Student: The target is an RNase A-like domain-containing protein from Geobacillus stearothermophilus, or one domain of it: MAKHVAQTDNDLIKRANGKEKSDATSYTNKNTAISVIDKTIKQNAEDIANWLLNTDIDTKTLLYTSKESIGKGVYRGEKNVHRDIRQAVTVLKRDPSAKEGFIILTSFPVLKWRGK

The starting design is an 81-residue minibinder: DELKEILEDAKEIAKDLGISDSDIKKLLKKLKKLYKKYEKYNLPQISVRVKGYKFIVLFNKKEDSYLVFAVDKDGDAYMHN

Computed backbone of the complex, before any changes:
């Protein structure tokens, strides 16, 4: 998750053009990341509780849509930095030892969805 | 078609992560099977583990869209546009 928080433009460009050829995104800063994750969990509290209590599925993936920019990113193979990203994904992982029953496996801003 | 695009996205991500052709074939076969379950039961997501990565497809039916990405043990995420 550290690779998705407060990264510089150059960090993102290097990652997007690196070996894995993946889009590279980052939350603006640590406070933004914490706020988005907290809001994501709160908005989905009932769904998370149902996931924990009524399934044995290892991970839960949640979408958050912001009215404001939460980060920036670079498409794989590109150098142009997109500075107005408003959607993020958070992946929870089941962890019986954690106070809430899960941990944050990862969270990152999303440049583009597939489909329409 | 949506399944074909998902399989192509997963294949490209897997290739760039250095996953072998044999394991990619297994990944795609499992994703195809899980996609049928998603259609039947309206699942919000499907996922497959292969070689230390978790490949996730997150569906957003309201927007007729989806996201395909892989996550490693350290929580690093890998995706294509």
């Amino acid at each position: 998750m550290a690779k998705h928080v407060a990264q510089t433009d150059n960090d993102l460009i290097k990652r997007a053009n690196g070996k894995e050829k993946s889009d590279a995104t980052s939350y603006t800063n640590k406070n933004t990341a914490i706020s988005v994750i907290d809001k994501t969990i709160k908005q989905n509290a009932e769904d998370i509780a149902n996931w924990l209590l009524n399934t044995d599925i290892d991970t839960k993936t949640l979408l958050y849509t912001s009215k404001e920019s939460i980060g920036k990113g670079v498409y794989r193979g590109e150098k142009n930095v997109h500075r107005d990203i408003r959607q993020a994904v958070t992946v929870l992982k089941r962890d019986p030892s954690a106070k809430e029953g899960f941990i944050i496996l990862t969270s990152f801003p999303v440049l583009k969805w597939r489909g329409k | 078609d949506e399944l074909k695009e998902i399989l192509e996205d997963a294949k490209e991500i897997a290739k760039d992560l250095g996953i072998s052709d044999s394991d990619i074939k297994k990944l795609l076969k499992k994703l195809k099977k899980l996609y049928k379950k998603y259609e039947k039961y309206n699942l919000p997501q499907i996922s497959v583990r292969v070689k230390g990565y978790k490949f996730i497809v997150l569906f957003n039916k309201k927007e007729d869209s989806y996201l395909v990405f892989a996550v490693d043990k350290d929580g690093d995420a890998y995706m294509h546009n």

Where do they meet?

Tutor: The binder's strands lie against target strands bearing T59, T61, V89, V91 and F108, flanked by target loops around E20 and W113. All structures and binding changes here are computational predictions, not observations.

Student: The binder's F69, on strand 3, packs against target T61, V89, V91 and F108. How does F69→D change affinity?

Tutor: It is predicted to lower it sharply, and no reliable bound arrangement emerges. A small, charged side chain probably cannot replace a ring on this largely hydrophobic patch.

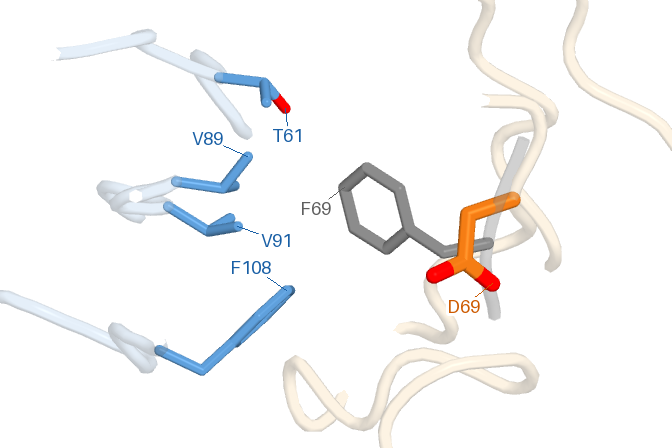
F69→D near target T61, V89, V91 and F108, with the old side chain gray, the new one orange and target residues blue. In every panel, a dashed line is a polar contact in that particular model; only those that persist from model to model count as bonds in the text.

Student: Characterise D16→E + F69→S. The binder's D16, on helix 1, rests against target K21, and F69 covers that same patch.

Tutor: Predicted binding is greatly impaired. E16 reaches target E20 as well as K21, but S69 only grazes target F108. Losing the ring is the likelier cause, though the edits come together.

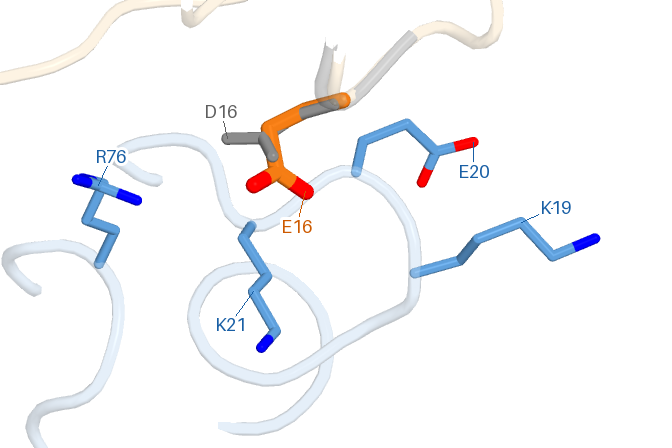
D16→E beside target K19, E20, K21 and R76.

Student: Is D16→N, at that K21 contact, harmful or helpful?

Tutor: Helpful in the prediction, so this mutant becomes the current lead. N16 packs against target E20 and K21. A neutral amide plausibly sits more comfortably beside acidic E20 than aspartate does.

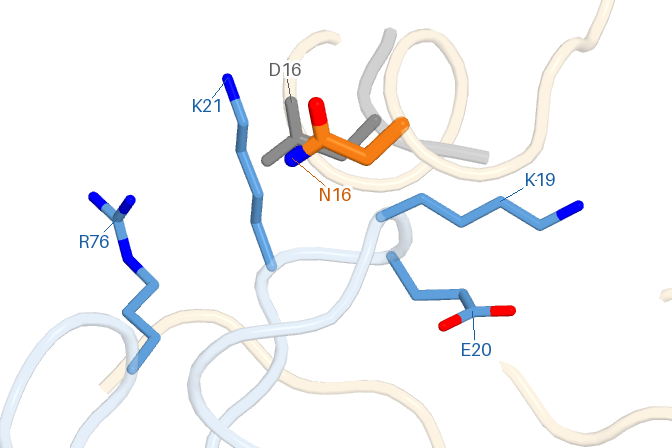
D16→N beside target K19, E20, K21 and R76.

Student: The binder's S65, on strand 3, touches target W113. What does S65→Q do to affinity?

Tutor: It is expected to leave it about unchanged, so serine stays. Glutamine also touches W113, and its extra length apparently adds little.

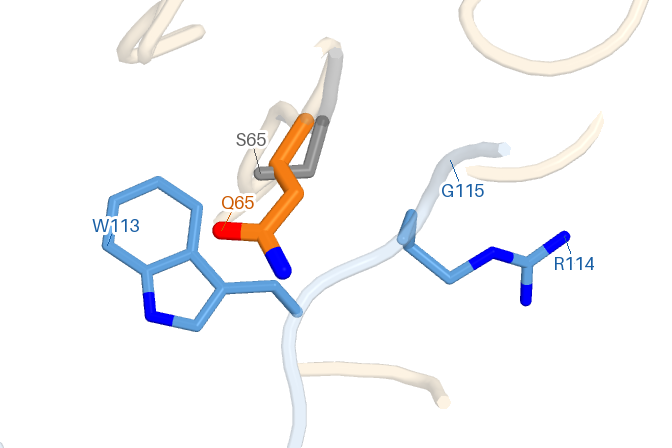
S65→Q with target W113, R114 and G115.

Student: Characterise Q45→V + F69→Y. The binder's loop residue Q45 hydrogen-bonds to the side chain and backbone of target T61, which F69 also contacts.

Tutor: Modelled binding is far weaker. V45 loses those bonds and hardly meets T61, while Y69 keeps target V91 and F108 but loses T61 and V89. The missing bonds, a hydroxyl on a hydrophobic patch, or both could be responsible.

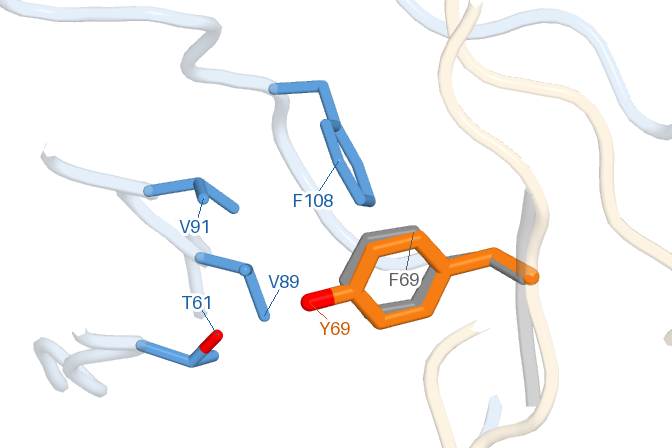
F69→Y among target T61, V89, V91 and F108.

Student: The binder's Y78, on strand 4, packs against target E20 and S22, while its terminal N81 brushes target D23, Y75, K112 and R114. Does Y78→L + N81→Y harm or help?

Tutor: It is predicted to harm. Y81 packs against K112 and R114, but L78 loses S22, and the binder's N16 and L17 lose E20. Looser packing on that target loop may be the cost, though neither edit is isolated.

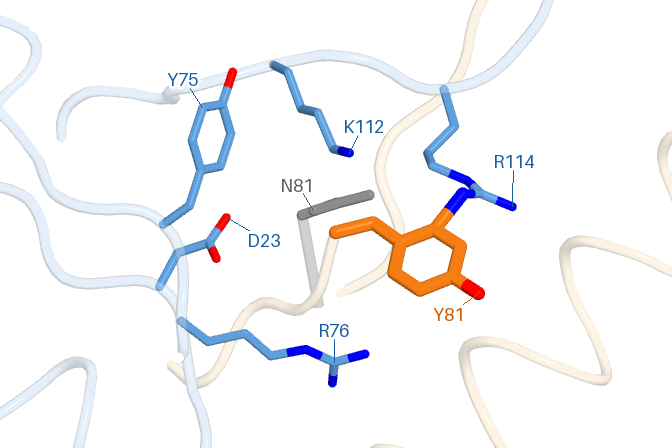
N81→Y near target D23, R76, K112 and R114.

Student: The binder's Y66, on strand 3, packs against target R114 and shares a backbone hydrogen bond with it. How does Y66→S affect affinity?

Tutor: Predicted affinity hardly moves, and tyrosine stays. The ring's packing goes, but the backbone bond survives and the binder's E5 gains a salt bridge to R114, which may compensate.

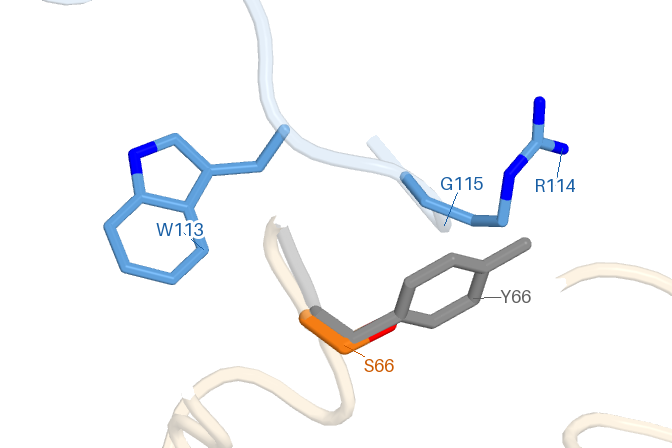
Y66→S with target W113, R114 and G115.

Student: The binder's G75, on strand 4, hydrogen-bonds through its backbone to target T106. What is the outcome of G75→D?

Tutor: Impaired binding, by the prediction. D75 keeps the bond and touches target L105, while the binder's I56 loses target V91. A charge against leucine, or the loss of glycine's backbone freedom, could explain it.

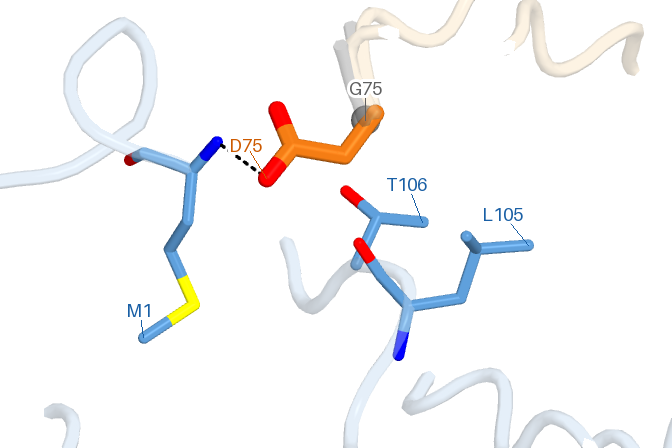
G75→D near target M1, L105 and T106.

Student: Back at the binder's Q45, with its bonds to target T61, is Q45→E harmful or helpful?

Tutor: The prediction says helpful, and this becomes the current lead. E45 keeps both kinds of bond and adds packing against T61. Carboxylate is a good hydrogen-bond acceptor, and the target's nearby K60 may favor its charge.

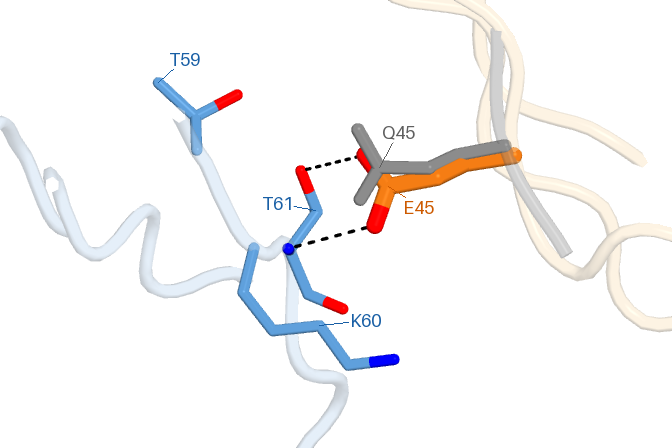
Q45→E beside target T59, K60 and T61.

Student: How does Y66→F, at the contact with target R114, change affinity?

Tutor: It probably leaves it unchanged, the model suggests, so the current lead stands. Packing and backbone bond both persist, and the hydroxyl seems dispensable.

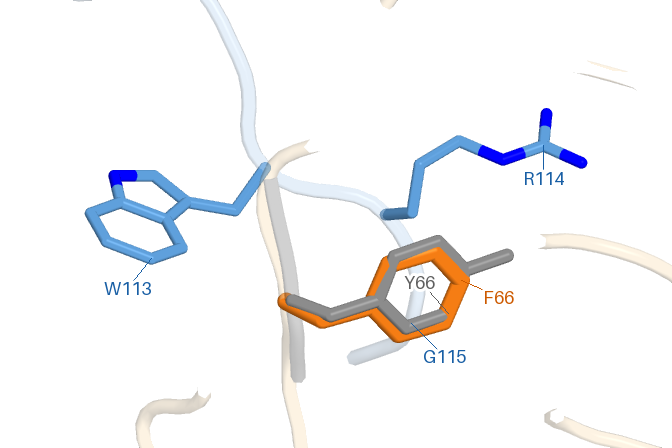
Y66→F with target W113, R114 and G115.

Student: Characterise E45→I, which replaces the glutamate bonding to and packing against target T61.

Tutor: Computed binding is severely impaired. I45 touches T61 but makes no hydrogen bonds to it. The binder's K54 also loses its bond to target T59, and F69 loses T61. A branched hydrophobe may cover polar groups without satisfying them.

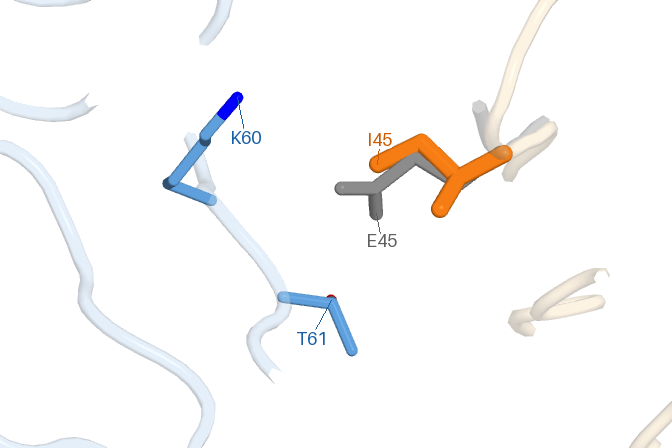
E45→I beside target K60 and T61.

Student: Is E45→A + K54→L harmful or helpful? E45 holds target T61, and the binder's K54, on strand 2, has a salt bridge to target D58 and a hydrogen bond to T59.

Tutor: Neither; it is predicted to be roughly neutral and is not kept. A45 has no stable contact, L54 packs against T59, and the binder's I56 gains T61. So the glutamate's bonds are not indispensable. Perhaps alanine avoids isoleucine's crowding, or the new packing compensates.

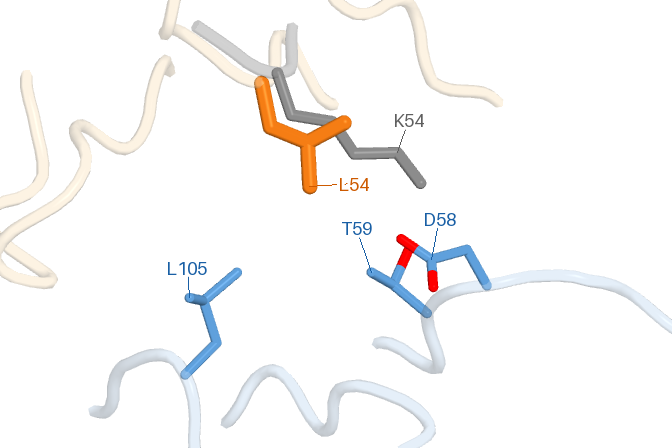
K54→L near target D58, T59 and L105.

Student: The binder's L58, on strand 2, packs against target T61 and W113. What does L58→K do to affinity?

Tutor: Little, in the prediction, so leucine stays. K58 retains those contacts, reaches target L63 and hydrogen-bonds to the T61 backbone. The cost of partly burying a charge may cancel these gains.

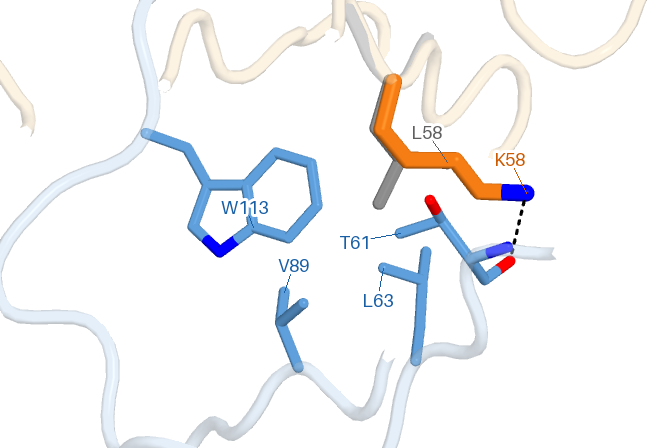
L58→K among target T61, L63, V89 and W113.

Student: Characterise K54→D + L58→F. The binder's K54 engages target D58 and T59, and L58 touches target T61 and W113.

Tutor: Predicted binding improves, and the pair joins the current lead. D54 forms a salt bridge with target K93 and touches L105, although it lies near the like-charged D58. F58 adds target L63 and V89. The binder's E45 and S47 gain hydrogen bonds to T59, while its R49 loses a salt bridge to D58. Fuller hydrophobic packing and the new charge pairing could each contribute.

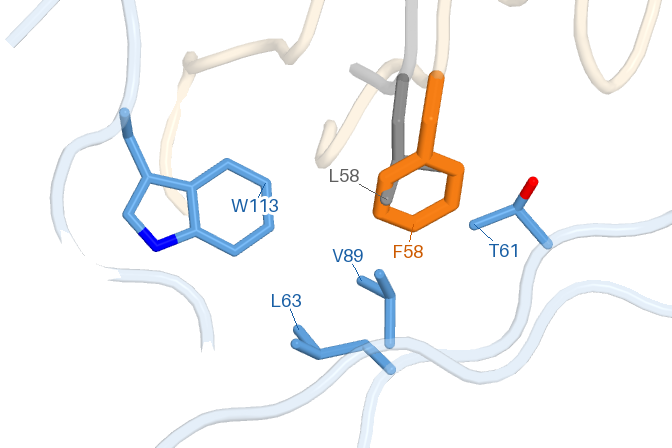
L58→F among target T61, L63, V89 and W113.

Student: The binder's Y66 now touches target G115 as well as R114. Does Y66→F harm or help in this setting?

Tutor: Neither, according to the model, and tyrosine remains. F66 preserves both contacts and the backbone bond, again suggesting that the hydroxyl contributes little.

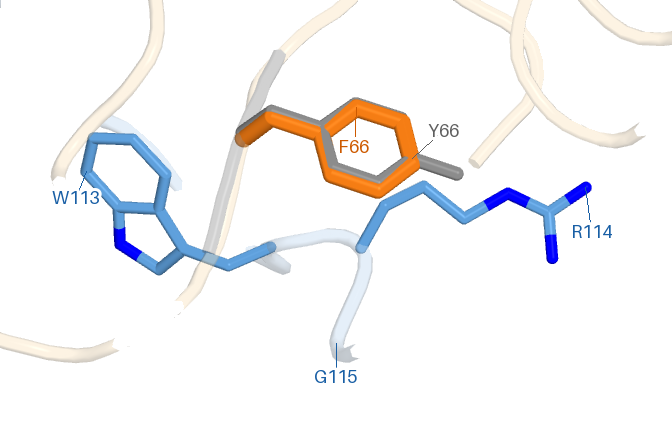
Y66→F alongside target W113, R114 and G115.

Student: The binder's R49, on strand 1, sits near the like-charged target K93, and Y66 lies against R114 and G115. How does R49→M + Y66→M change affinity?

Tutor: Expected affinity is about the same, so neither is kept. M49 only skims K93, and M66 loses G115 but holds on to R114. Any relief of repulsion may be offset by losses, such as the binder's F58 leaving target V89.

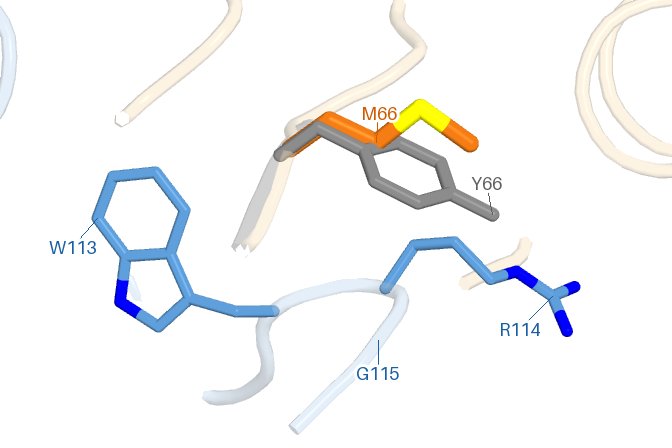
Y66→M with target W113, R114 and G115.

Student: The binder's S65 now touches target W113 and K116. Characterise S65→K.

Tutor: Binding is modelled as essentially unchanged, and serine stays. K65 keeps W113 and loses K116. The binder's tail gains hydrogen bonds, but the contacts do not explain why these bring no benefit.

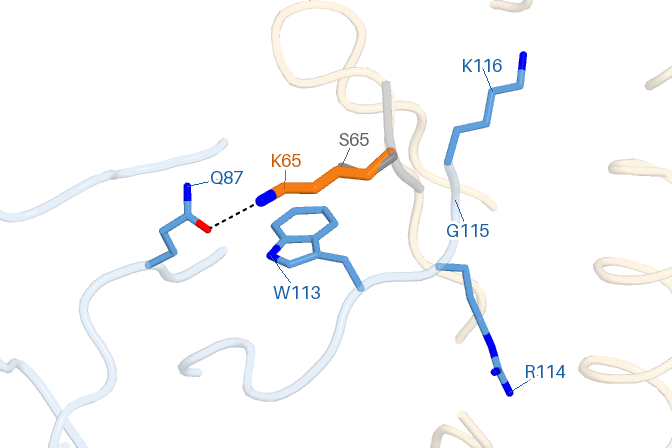
S65→K near target W113, R114, G115 and K116.

Student: The binder's D76, on strand 4, hydrogen-bonds to the backbone of target M1 and packs against K3. Is D76→Y harmful or helpful?

Tutor: Roughly neutral in the prediction, so the current lead holds. Y76 gives up the M1 bond, packs against target K3, H4 and R15, and hydrogen-bonds to R15. That looks like an even exchange.

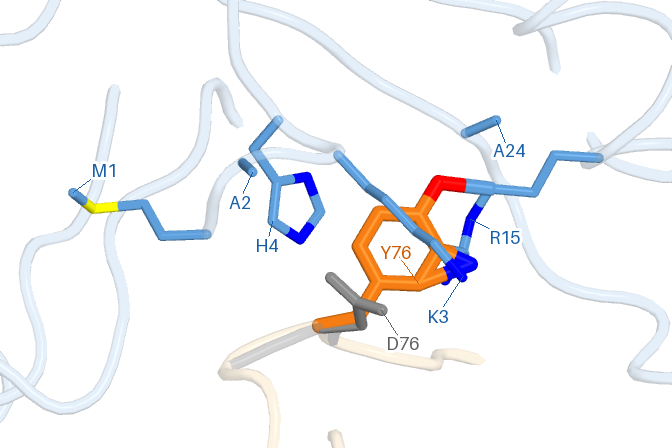
D76→Y near target M1, K3, H4 and R15.

Student: The binder's E45 bonds to target T59 and T61 and touches K60. Its A77, on strand 4, packs against target F108 and has a backbone bond to H4. How does E45→Y + A77→G change affinity?

Tutor: It is predicted to lower it. Y45 spreads across target I57, T59, K60 and T61 and bonds to the T59 backbone, but loses the T61 bonds. G77 keeps H4 and loses F108. Either loss could matter, as could glycine's tendency to loosen a strand.

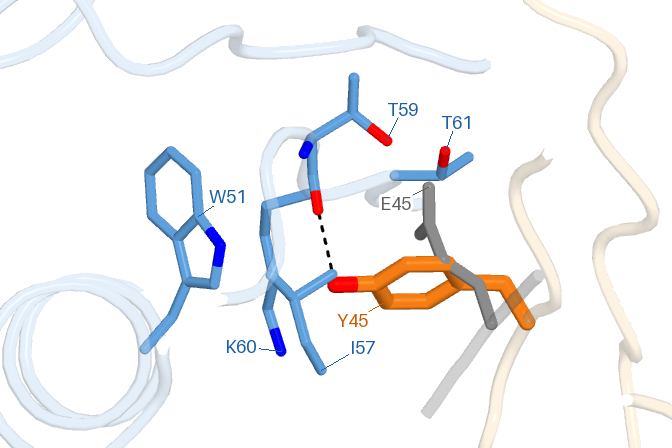
E45→Y near target I57, T59, K60 and T61.

Student: Which design is best overall?

Tutor: The one carrying D16→N + Q45→E + K54→D + L58→F, with a confidently modelled interface and far better predicted binding than the start: DELKEILEDAKEIAKNLGISDSDIKKLLKKLKKLYKKYEKYNLPEISVRVKGYDFIVFFNKKEDSYLVFAVDKDGDAYMHN

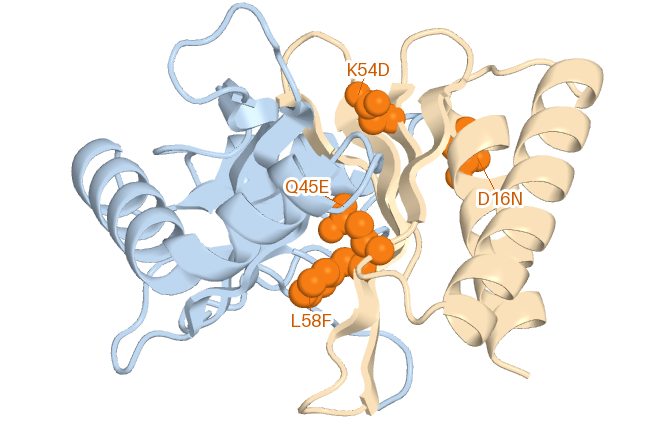
The final complex, with the target pale blue, the binder pale orange and side chains that differ from the start as orange spheres.

Student: What does this target want from a binder?

Tutor: The predictions favor a hydrophobic centre, with the binder's F69 on target V91 and F108, supported by L67 and V71. Every mutant replacing F69 fares much worse, though only aspartate appears alone. F58, reaching target L63, V89 and W113, is favored together with D54, which pairs with target K93.

Around that centre, they favor glutamate at binder position 45 to hydrogen-bond with target T59 and T61, and a neutral amide at 16 beside target E20. Binder positions 65, 66 and 76 tolerate varied side chains, with 66 keeping its backbone bond to target R114 throughout.

They disfavor aspartate at binder positions 69 and 75 and isoleucine at 45. Valine or tyrosine at 45, and replacing Y78 or A77, also deserve caution, though that evidence comes only from paired edits.